# Side-chain chemistry at a nanobody interface with phenol hydroxylase

A surface that mixes hydrocarbon with exposed polar groups poses a double problem: a binder must cover the greasy side chains while replacing the hydrogen bonds that their polar neighbours make with water. This site on phenol hydroxylase from Pseudomonadota is such a surface, with leucine, valine and phenylalanine lying beside acidic residues and accessible backbone. All structures and binding effects described here are computed predictions, not experimental findings.

Target sequence: MTAGDAGKPSFDPRQCFVRVTQVRADGFIEFEFAVGDPLLSVDLILPAAAYREFCATNGAVQIPSVSR

Starting nanobody sequence: QVQLQESGGGLVQAGGSLRLSCTYSGQISSILIMGWFRQAPGKERETVATIQLIGGRTQYADAVKGRFTISRDNAKDTVYLEMNSLKPEDTAVYYCASLDLGLLFRHELNWGQGTQVTVSS

A model of the two together, with the target as the first chain:
């Protein structure tokens, strides 16, 4: 850690977000997982129970997926 | 471990274009996301553009949409930021960053050293 990181509070990689993009009929959840910033996201797929555990383990905040 | 090397920064006049490169090496098979960030003097570091290496999905900050393009060359293990219609407010140190599977669970990013972009009016 350096003393020169004056701009750090605007980006916090420890904040995690999820946004569900599809709840599949076969029980899988498709979602975006973002670290620090919603723009820094990866697309993942998990069964519903594993999805809930993933969110709890990572402390992820759920972002609504209703914008169309 | 992933190593990042940025290049392509410099001085350009407003309205001009510049292409930044970030070459990644090492344990690159686990990289999930590559991104470009910037930090202007006295300002906080902000996300500019990101790309998922599987699937290629891109995302952009509102301030750069329509002007900047992130892309990759899988054969060269390189991610680019093509910056067009540059404005003085784009002046900043631009950083390349990667997120791999190990860093994902530690909530960390792997950062490059940065390259200065200066846009004069």
């Amino acid at each position: 850690m350096t003393a020169g990181d004056a701009g750090k509070p605007s980006f916090d990689p420890r904040q995690c977000f999820v946004r569900v993009t599809q709840v599949r009929a076969d029980g899988f959840i498709e979602f975006e997982f973002a670290v620090g910033d919603p723009l820094l996201s990866v697309d993942l797929i998990l069964p519903a129970a594993a999805y809930r555990e993933f969110c709890a383990t990572n402390g992820a905040v759920q972002i609504p997926s209703v914008s169309r | 471990q992933v190593q990042l090397q940025e290049s392509g920064g410099g001085l350009v006049q407003a309205g001009g274009s510049l292409r930044l490169s970030c070459t990644y090496s090492g344990q690159i098979s686990s990289i999930l996301i590559m991104g470009w960030f910037r930090q202007a003097p006295g300002k906080e570091r902000e996300t500019v553009a990101t790309i998922q290496l599987i699937g290629g999905r891109t995302q952009y900050a509102d301030a750069v949409k329509g002007r900047f393009t992130i892309s990759r060359d899988n054969a060269k293990d390189t991610v680019y930021l093509e910056m067009n219609s540059l404005k003085p407010e784009d002046t900043a140190v631009y950083y390349c960053a990667s997120l791999d599977l190990g860093l994902l669970f530690r909530h960390e990013l792997n950062w490059g050293q940065g390259t200065q972009v200066t846009v004069s009016s």

At the start, the nanobody's first and second binding loops, CDR1 and CDR2, meet target Leu39 to Asp43, where a loop runs into a strand. CDR3 reaches target Phe33 and the helical Asn58, while framework residues cover target Phe11. Every mutation is made in the binder, and each mutant is built on and compared with the running best.

## 1. Phenylalanine 105 to leucine

If this CDR3 mutation is introduced, binding is predicted to stay about the same. Phe105 only grazes Phe54 and Asn58 on the target helix, and leucine grazes Asn58 alone. Although the pose shifts, the ring appears to contribute little. The starting nanobody remains the running best.

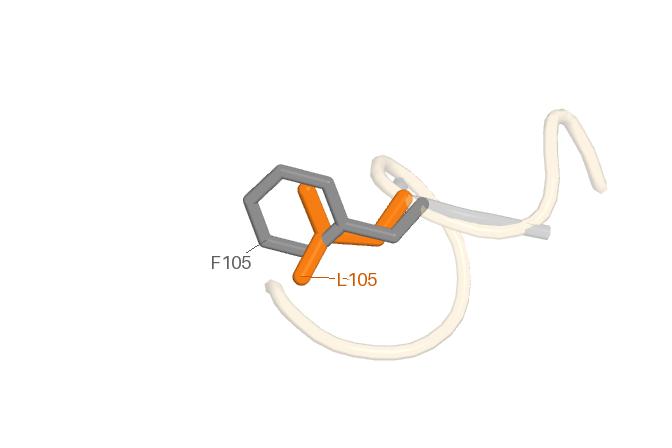
Phenylalanine 105 (gray) to leucine (orange), with the old binder overlaid on the new pose; target residues, blue in close-ups, are too distant to appear here. Dashes in these pictures mark polar contacts in a single prediction; a bond that most other predictions lack is treated as absent in the text.

## 2. Glutamine 52 to isoleucine and leucine 53 to glycine

Following these CDR2 mutations, the nanobody is predicted to bind more weakly. Gln52 hydrogen-bonds to the target backbone at Ser41 and Asp43 and to the Asp43 side chain, whereas Leu53 has no persistent contact. The mutant cannot be placed reliably. Lost hydrogen bonds or a loop loosened by glycine could be responsible, and neither mutation is kept.

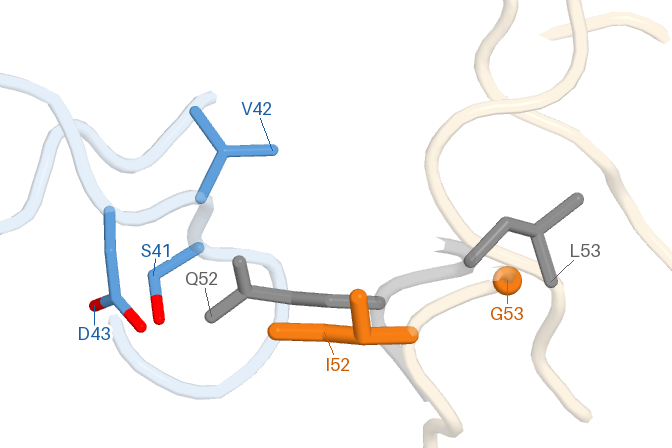
Glutamine 52 to isoleucine and leucine 53 to glycine, beside target Ser41, Val42 and Asp43.

## 3. Leucine 99 to phenylalanine and histidine 107 to tyrosine

This CDR3 pair leaves predicted binding about equally good and is not retained. Leu99 only brushes target Val35, while Phe99 rests against target Phe33, Val35 and Leu40. Tyr107 trades histidine's hydrogen bond with target Asn58 for one to the target Pro13 backbone. Binder Leu104 also leaves target Phe33, so gains and losses may cancel.

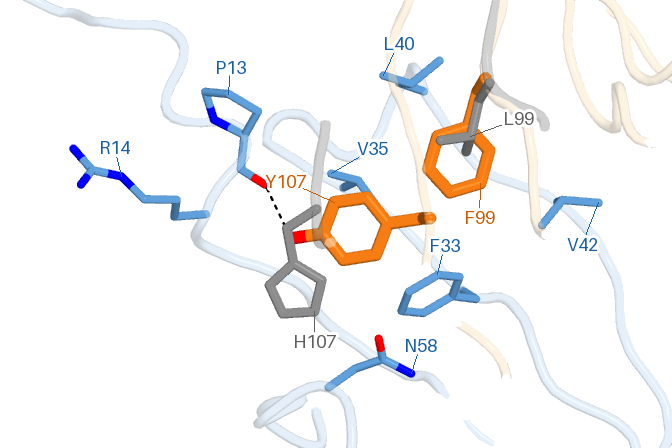
Leucine 99 to phenylalanine and histidine 107 to tyrosine, overlaid on the new pose near target Pro13, Phe33, Val35, Leu40 and Asn58.

## 4. Leucine 99 to valine

If valine is introduced here, computed binding hardly changes. Light contact with target Val35 gives way to packing against target Leu40, suggesting that this hydrophobic patch accepts side chains of different sizes. Leu99 stays.

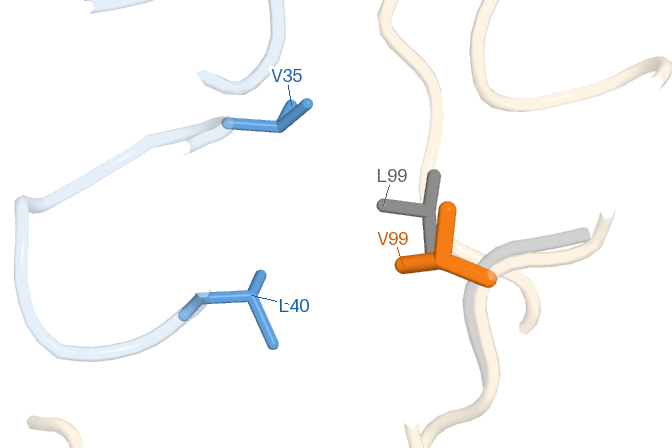
Leucine 99 to valine, beside target Val35 and Leu40.

## 5. Isoleucine 28 to threonine and glutamine 52 to leucine

Following these mutations, the nanobody is expected to bind about as strongly as before. Position 28 in CDR1 makes no lasting contact in either form. Leu52 keeps the packing against target Val42 but loses glutamine's hydrogen bonds. A new bond from binder Arg57 to the target Ser41 backbone may compensate. Neither mutation is carried forward.

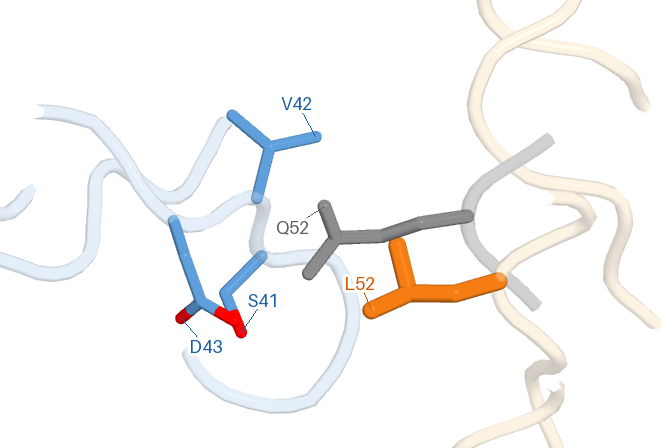
Glutamine 52 to leucine, beside target Ser41, Val42 and Asp43.

## 6. Glutamine 59 to isoleucine

This CDR2 mutation leaves a comparable binder in the model. Isoleucine still lies against target Leu39 but cannot reproduce glutamine's hydrogen bonds to that residue's backbone and to target Ser41. Those bonds seem dispensable, perhaps because they merely replace bonds to water. Gln59 stays.

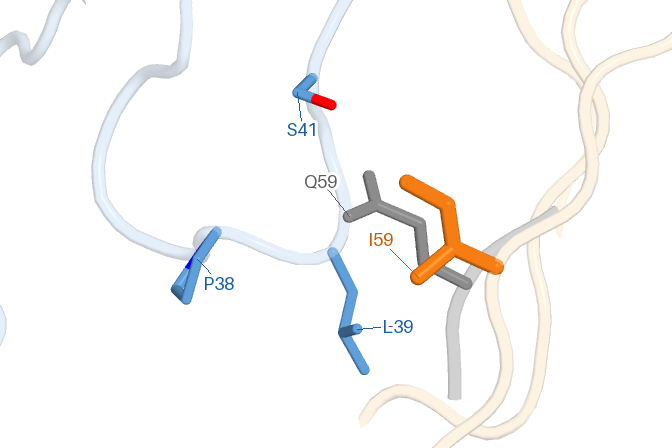
Glutamine 59 to isoleucine, beside target Pro38, Leu39 and Ser41.

## 7. Glutamine 52 to tyrosine

If tyrosine is introduced here, predicted binding stays about level. It hydrogen-bonds to target Ser41 but gives up glutamine's contacts with target Val42 and Asp43. New contacts elsewhere, including a backbone bond between binder Arg45 and target Phe11, may offset the loss. The running best is unchanged.

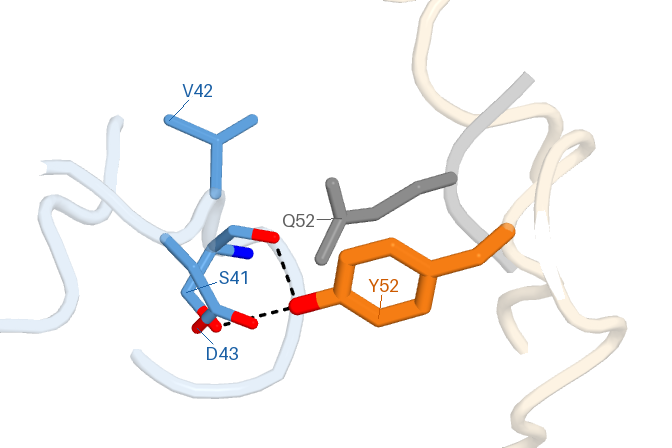
Glutamine 52 to tyrosine, beside target Ser41, Val42 and Asp43.

## 8. Threonine 50 to methionine and glutamine 59 to valine

Following these CDR2 mutations, modelled binding is weaker, and both are discarded. Each original residue hydrogen-bonds to the target Leu39 backbone, which neither new side chain can do. No dependable pose emerges. Because isoleucine is tolerated at 59, crowding by Met50 is plausible, but the pair does not isolate it.

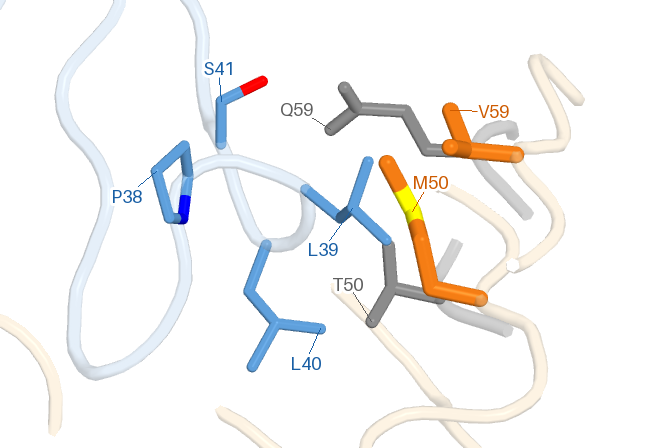
Threonine 50 to methionine and glutamine 59 to valine, beside target Pro38 to Ser41.

## 9. Glutamine 59 to tyrosine and phenylalanine 105 to isoleucine

These mutations leave predicted affinity much as it was and are not adopted. Tyr59 replaces hydrogen bonding with packing against target Leu39 and Ser41, while Ile105 loses the ring's faint contact with the target helix. Both positions again look tolerant.

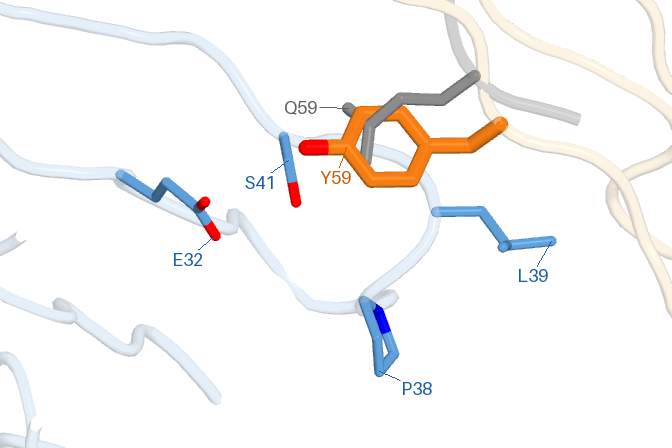
Glutamine 59 to tyrosine, beside target Glu32, Pro38, Leu39 and Ser41.

## 10. Isoleucine 33 to phenylalanine and glutamine 52 to tyrosine

If this pair is introduced, binding is predicted to weaken. Ile33 in CDR1 sits against target Leu40, Ser41 and Val42; the mutant's placement is uncertain. Tyr52 alone is tolerated, which implicates the phenylalanine, perhaps too bulky by itself or alongside the tyrosine. The pair is dropped.

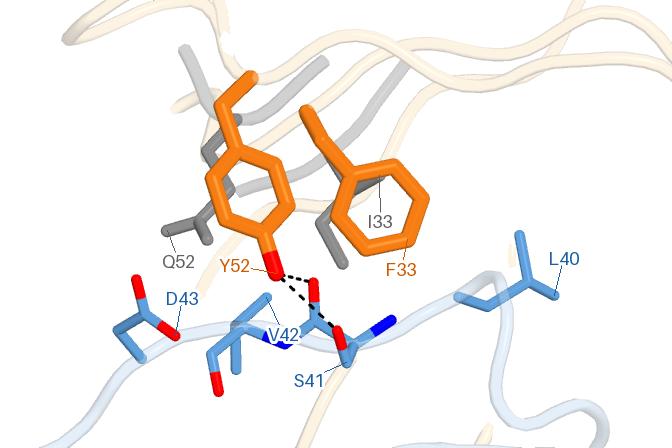
Isoleucine 33 to phenylalanine and glutamine 52 to tyrosine, beside target Leu40 to Asp43.

## 11. Arginine 57 to lysine and glutamine 59 to arginine

Following these CDR2 mutations, computed binding is about as strong as before. Lys57 preserves arginine's salt bridge with target Asp43, and both new residues pair with target Glu32. The cost of stripping water from these charges may cancel their attraction. Neither mutation is kept.

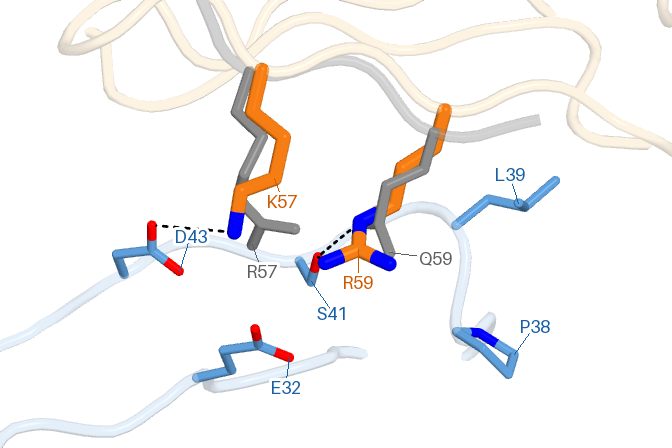
Arginine 57 to lysine and glutamine 59 to arginine, beside target Glu32, Leu39, Ser41 and Asp43.

## 12. Leucine 104 to valine

This CDR3 mutation leaves a far stronger predicted binder, which becomes the running best. Leu104 lies against target Phe33, whereas valine merely skims target Thr57, so its own contacts do not explain the gain. Nearby, binder Leu101 now meets target Phe54, binder His107 meets target Phe33, and the binder backbone at 105 hydrogen-bonds to target Asn58. The shorter side chain probably lets the whole loop settle more favorably.

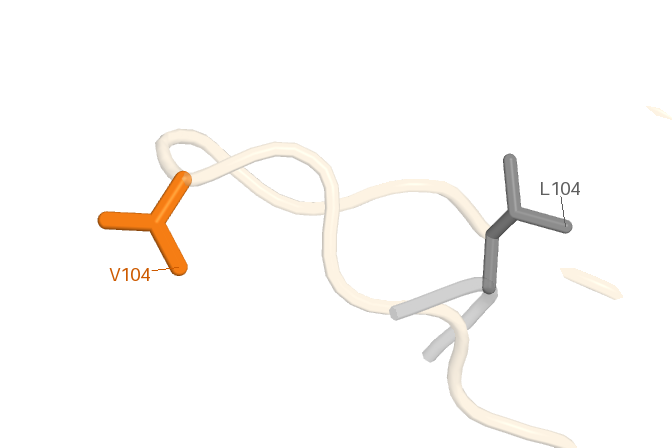
Leucine 104 to valine, with the old binder overlaid on the new pose and no target residue near enough to draw.

## 13. Isoleucine 33 to phenylalanine and glutamine 52 to threonine

If these mutations are added to the Val104 design, binding is expected to weaken greatly. The original residues engage target Leu40 to Asp43, but the mutant has no well-defined pose. Bulk at binder position 33 is again suspect, although the short threonine may also fail to reach target Asp43. Both are discarded.

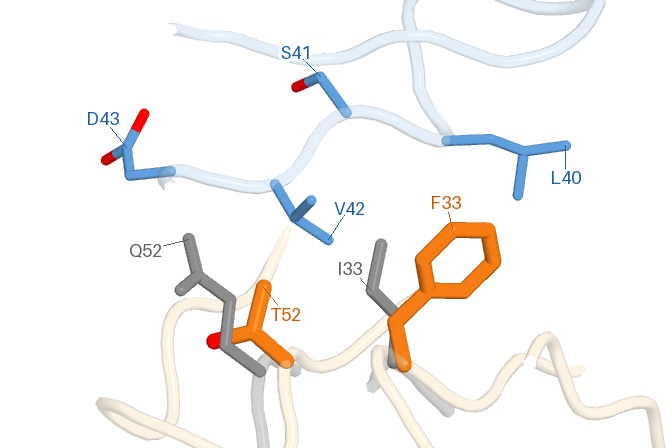
Isoleucine 33 to phenylalanine and glutamine 52 to threonine, beside target Leu40 to Asp43.

## 14. Histidine 107 to arginine

Following this CDR3 mutation, the nanobody is predicted to bind more strongly. His107 already bonds to the target Pro13 backbone and touches target Phe33. Arginine keeps these contacts, adds bonds to the target backbone at Arg14 and Asn58, and packs against target Cys16 in place of Val35. Its long chain and donor-rich tip appear well suited to reaching backbone carbonyls. Arg107 joins the running best.

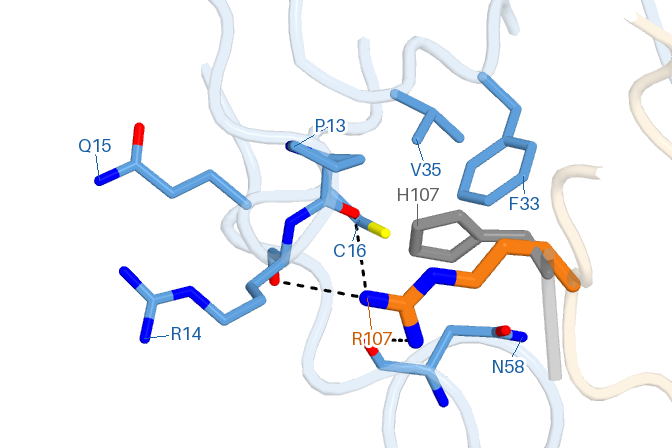
Histidine 107 to arginine, among target Pro13, Arg14, Cys16, Phe33, Val35 and Asn58.

## 15. Glutamine 52 to arginine

This mutation leaves a far weaker binder in the model and is rejected. Arg52 forms salt bridges with target Glu32 and Asp43, but glutamine's bond to the Asp43 backbone disappears. Binder Arg57 also loses its bridge to Asp43, and binder Leu32 leaves target Leu44. Since uncharged leucine and tyrosine are tolerated in the starting design, competition between neighbouring arginines is a plausible cause.

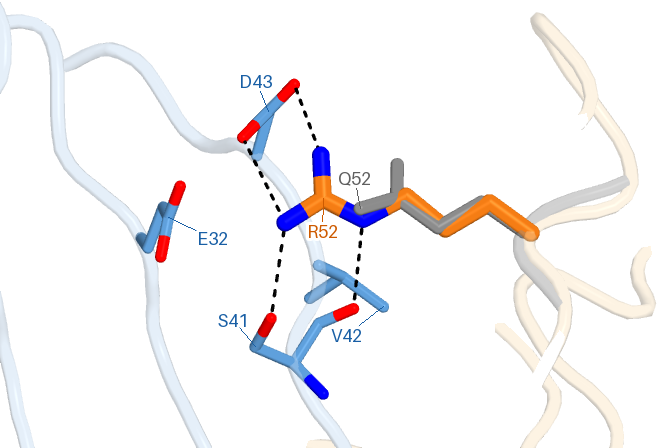
Glutamine 52 to arginine, overlaid on the new pose beside target Glu32, Ser41, Val42 and Asp43.

## 16. Isoleucine 33 to alanine

If alanine is introduced here, predicted binding falls sharply. Its methyl group scarcely reaches target Leu40, Ser41 and Val42, which isoleucine covers, and binder Gln52 loses contact with target Val42 and the Asp43 backbone. The interface is probably underfilled, and the mutation is not kept.

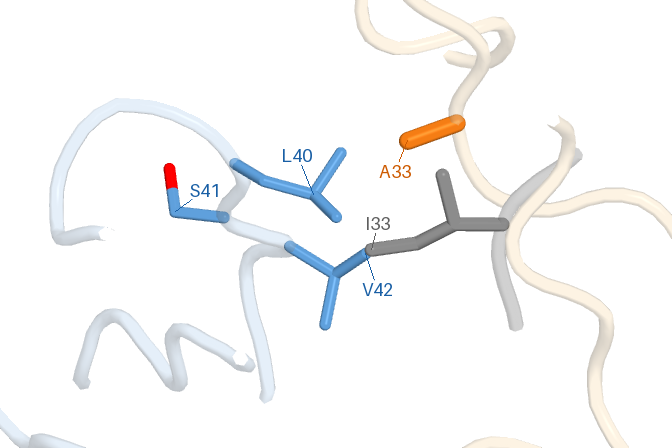
Isoleucine 33 to alanine, beside target Leu40, Ser41 and Val42.

## 17. Isoleucine 33 to valine and phenylalanine 105 to glycine

Following these mutations, computed binding is stronger, and both enter the running best. Val33 still covers target Leu40 and Val42, though no longer Ser41. Gly105 keeps its backbone bond to target Asn58, which needs no side chain. The contacts do not explain the gain; a better fit at 33, a more adaptable CDR3, or both may contribute.

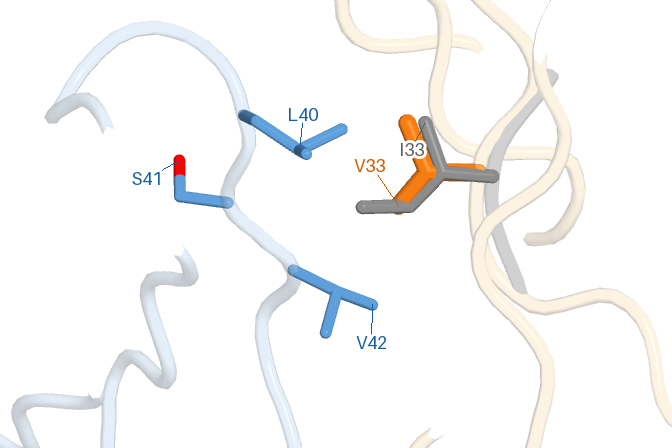
Isoleucine 33 to valine, beside target Leu40, Ser41 and Val42.

## What the target favors

The best design overall carries Val33, Val104, Gly105 and Arg107. Its interface is modelled with confidence, and its predicted binding is far better than at the start.

Final sequence: QVQLQESGGGLVQAGGSLRLSCTYSGQISSILVMGWFRQAPGKERETVATIQLIGGRTQYADAVKGRFTISRDNAKDTVYLEMNSLKPEDTAVYYCASLDLGLVGRRELNWGQGTQVTVSS

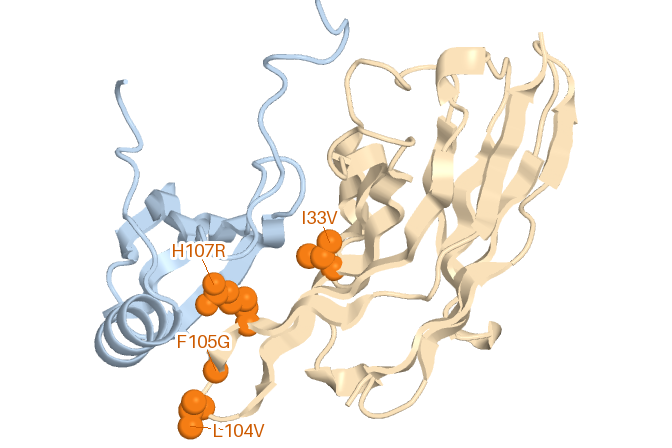
The final complex, with the target pale blue, the binder pale orange and the side chains that differ from the start as orange spheres.

The predictions favor a medium-sized, branched aliphatic residue at binder position 33, over target Leu40 and Val42. In CDR3 they favor valine over leucine at 104, apparently helping the loop meet the target helix, and arginine at 107 to reach the target backbone at Pro13 and Arg14. Position 105 can contribute through backbone alone.

In CDR2, the favored design retains the small hydroxyl-bearing Thr50 at the target Leu39 backbone, neutral Gln52 along the strand, and cationic Arg57 facing target Glu32 and Asp43. Hydrophobic Phe37, Leu109 and Trp111 of the binder cover target Phe11, though no mutant tests them. Binder position 59 accepts varied chemistry, and 99 accepts different hydrophobic sizes.

The predictions disfavor alanine at 33 and arginine at 52 and, on the less certain evidence of paired mutations, phenylalanine at 33, methionine at 50, and isoleucine at 52 with glycine at 53. Overall, they reward well-sized packing and a CDR3 that reaches the target's backbone more than they reward extra salt bridges.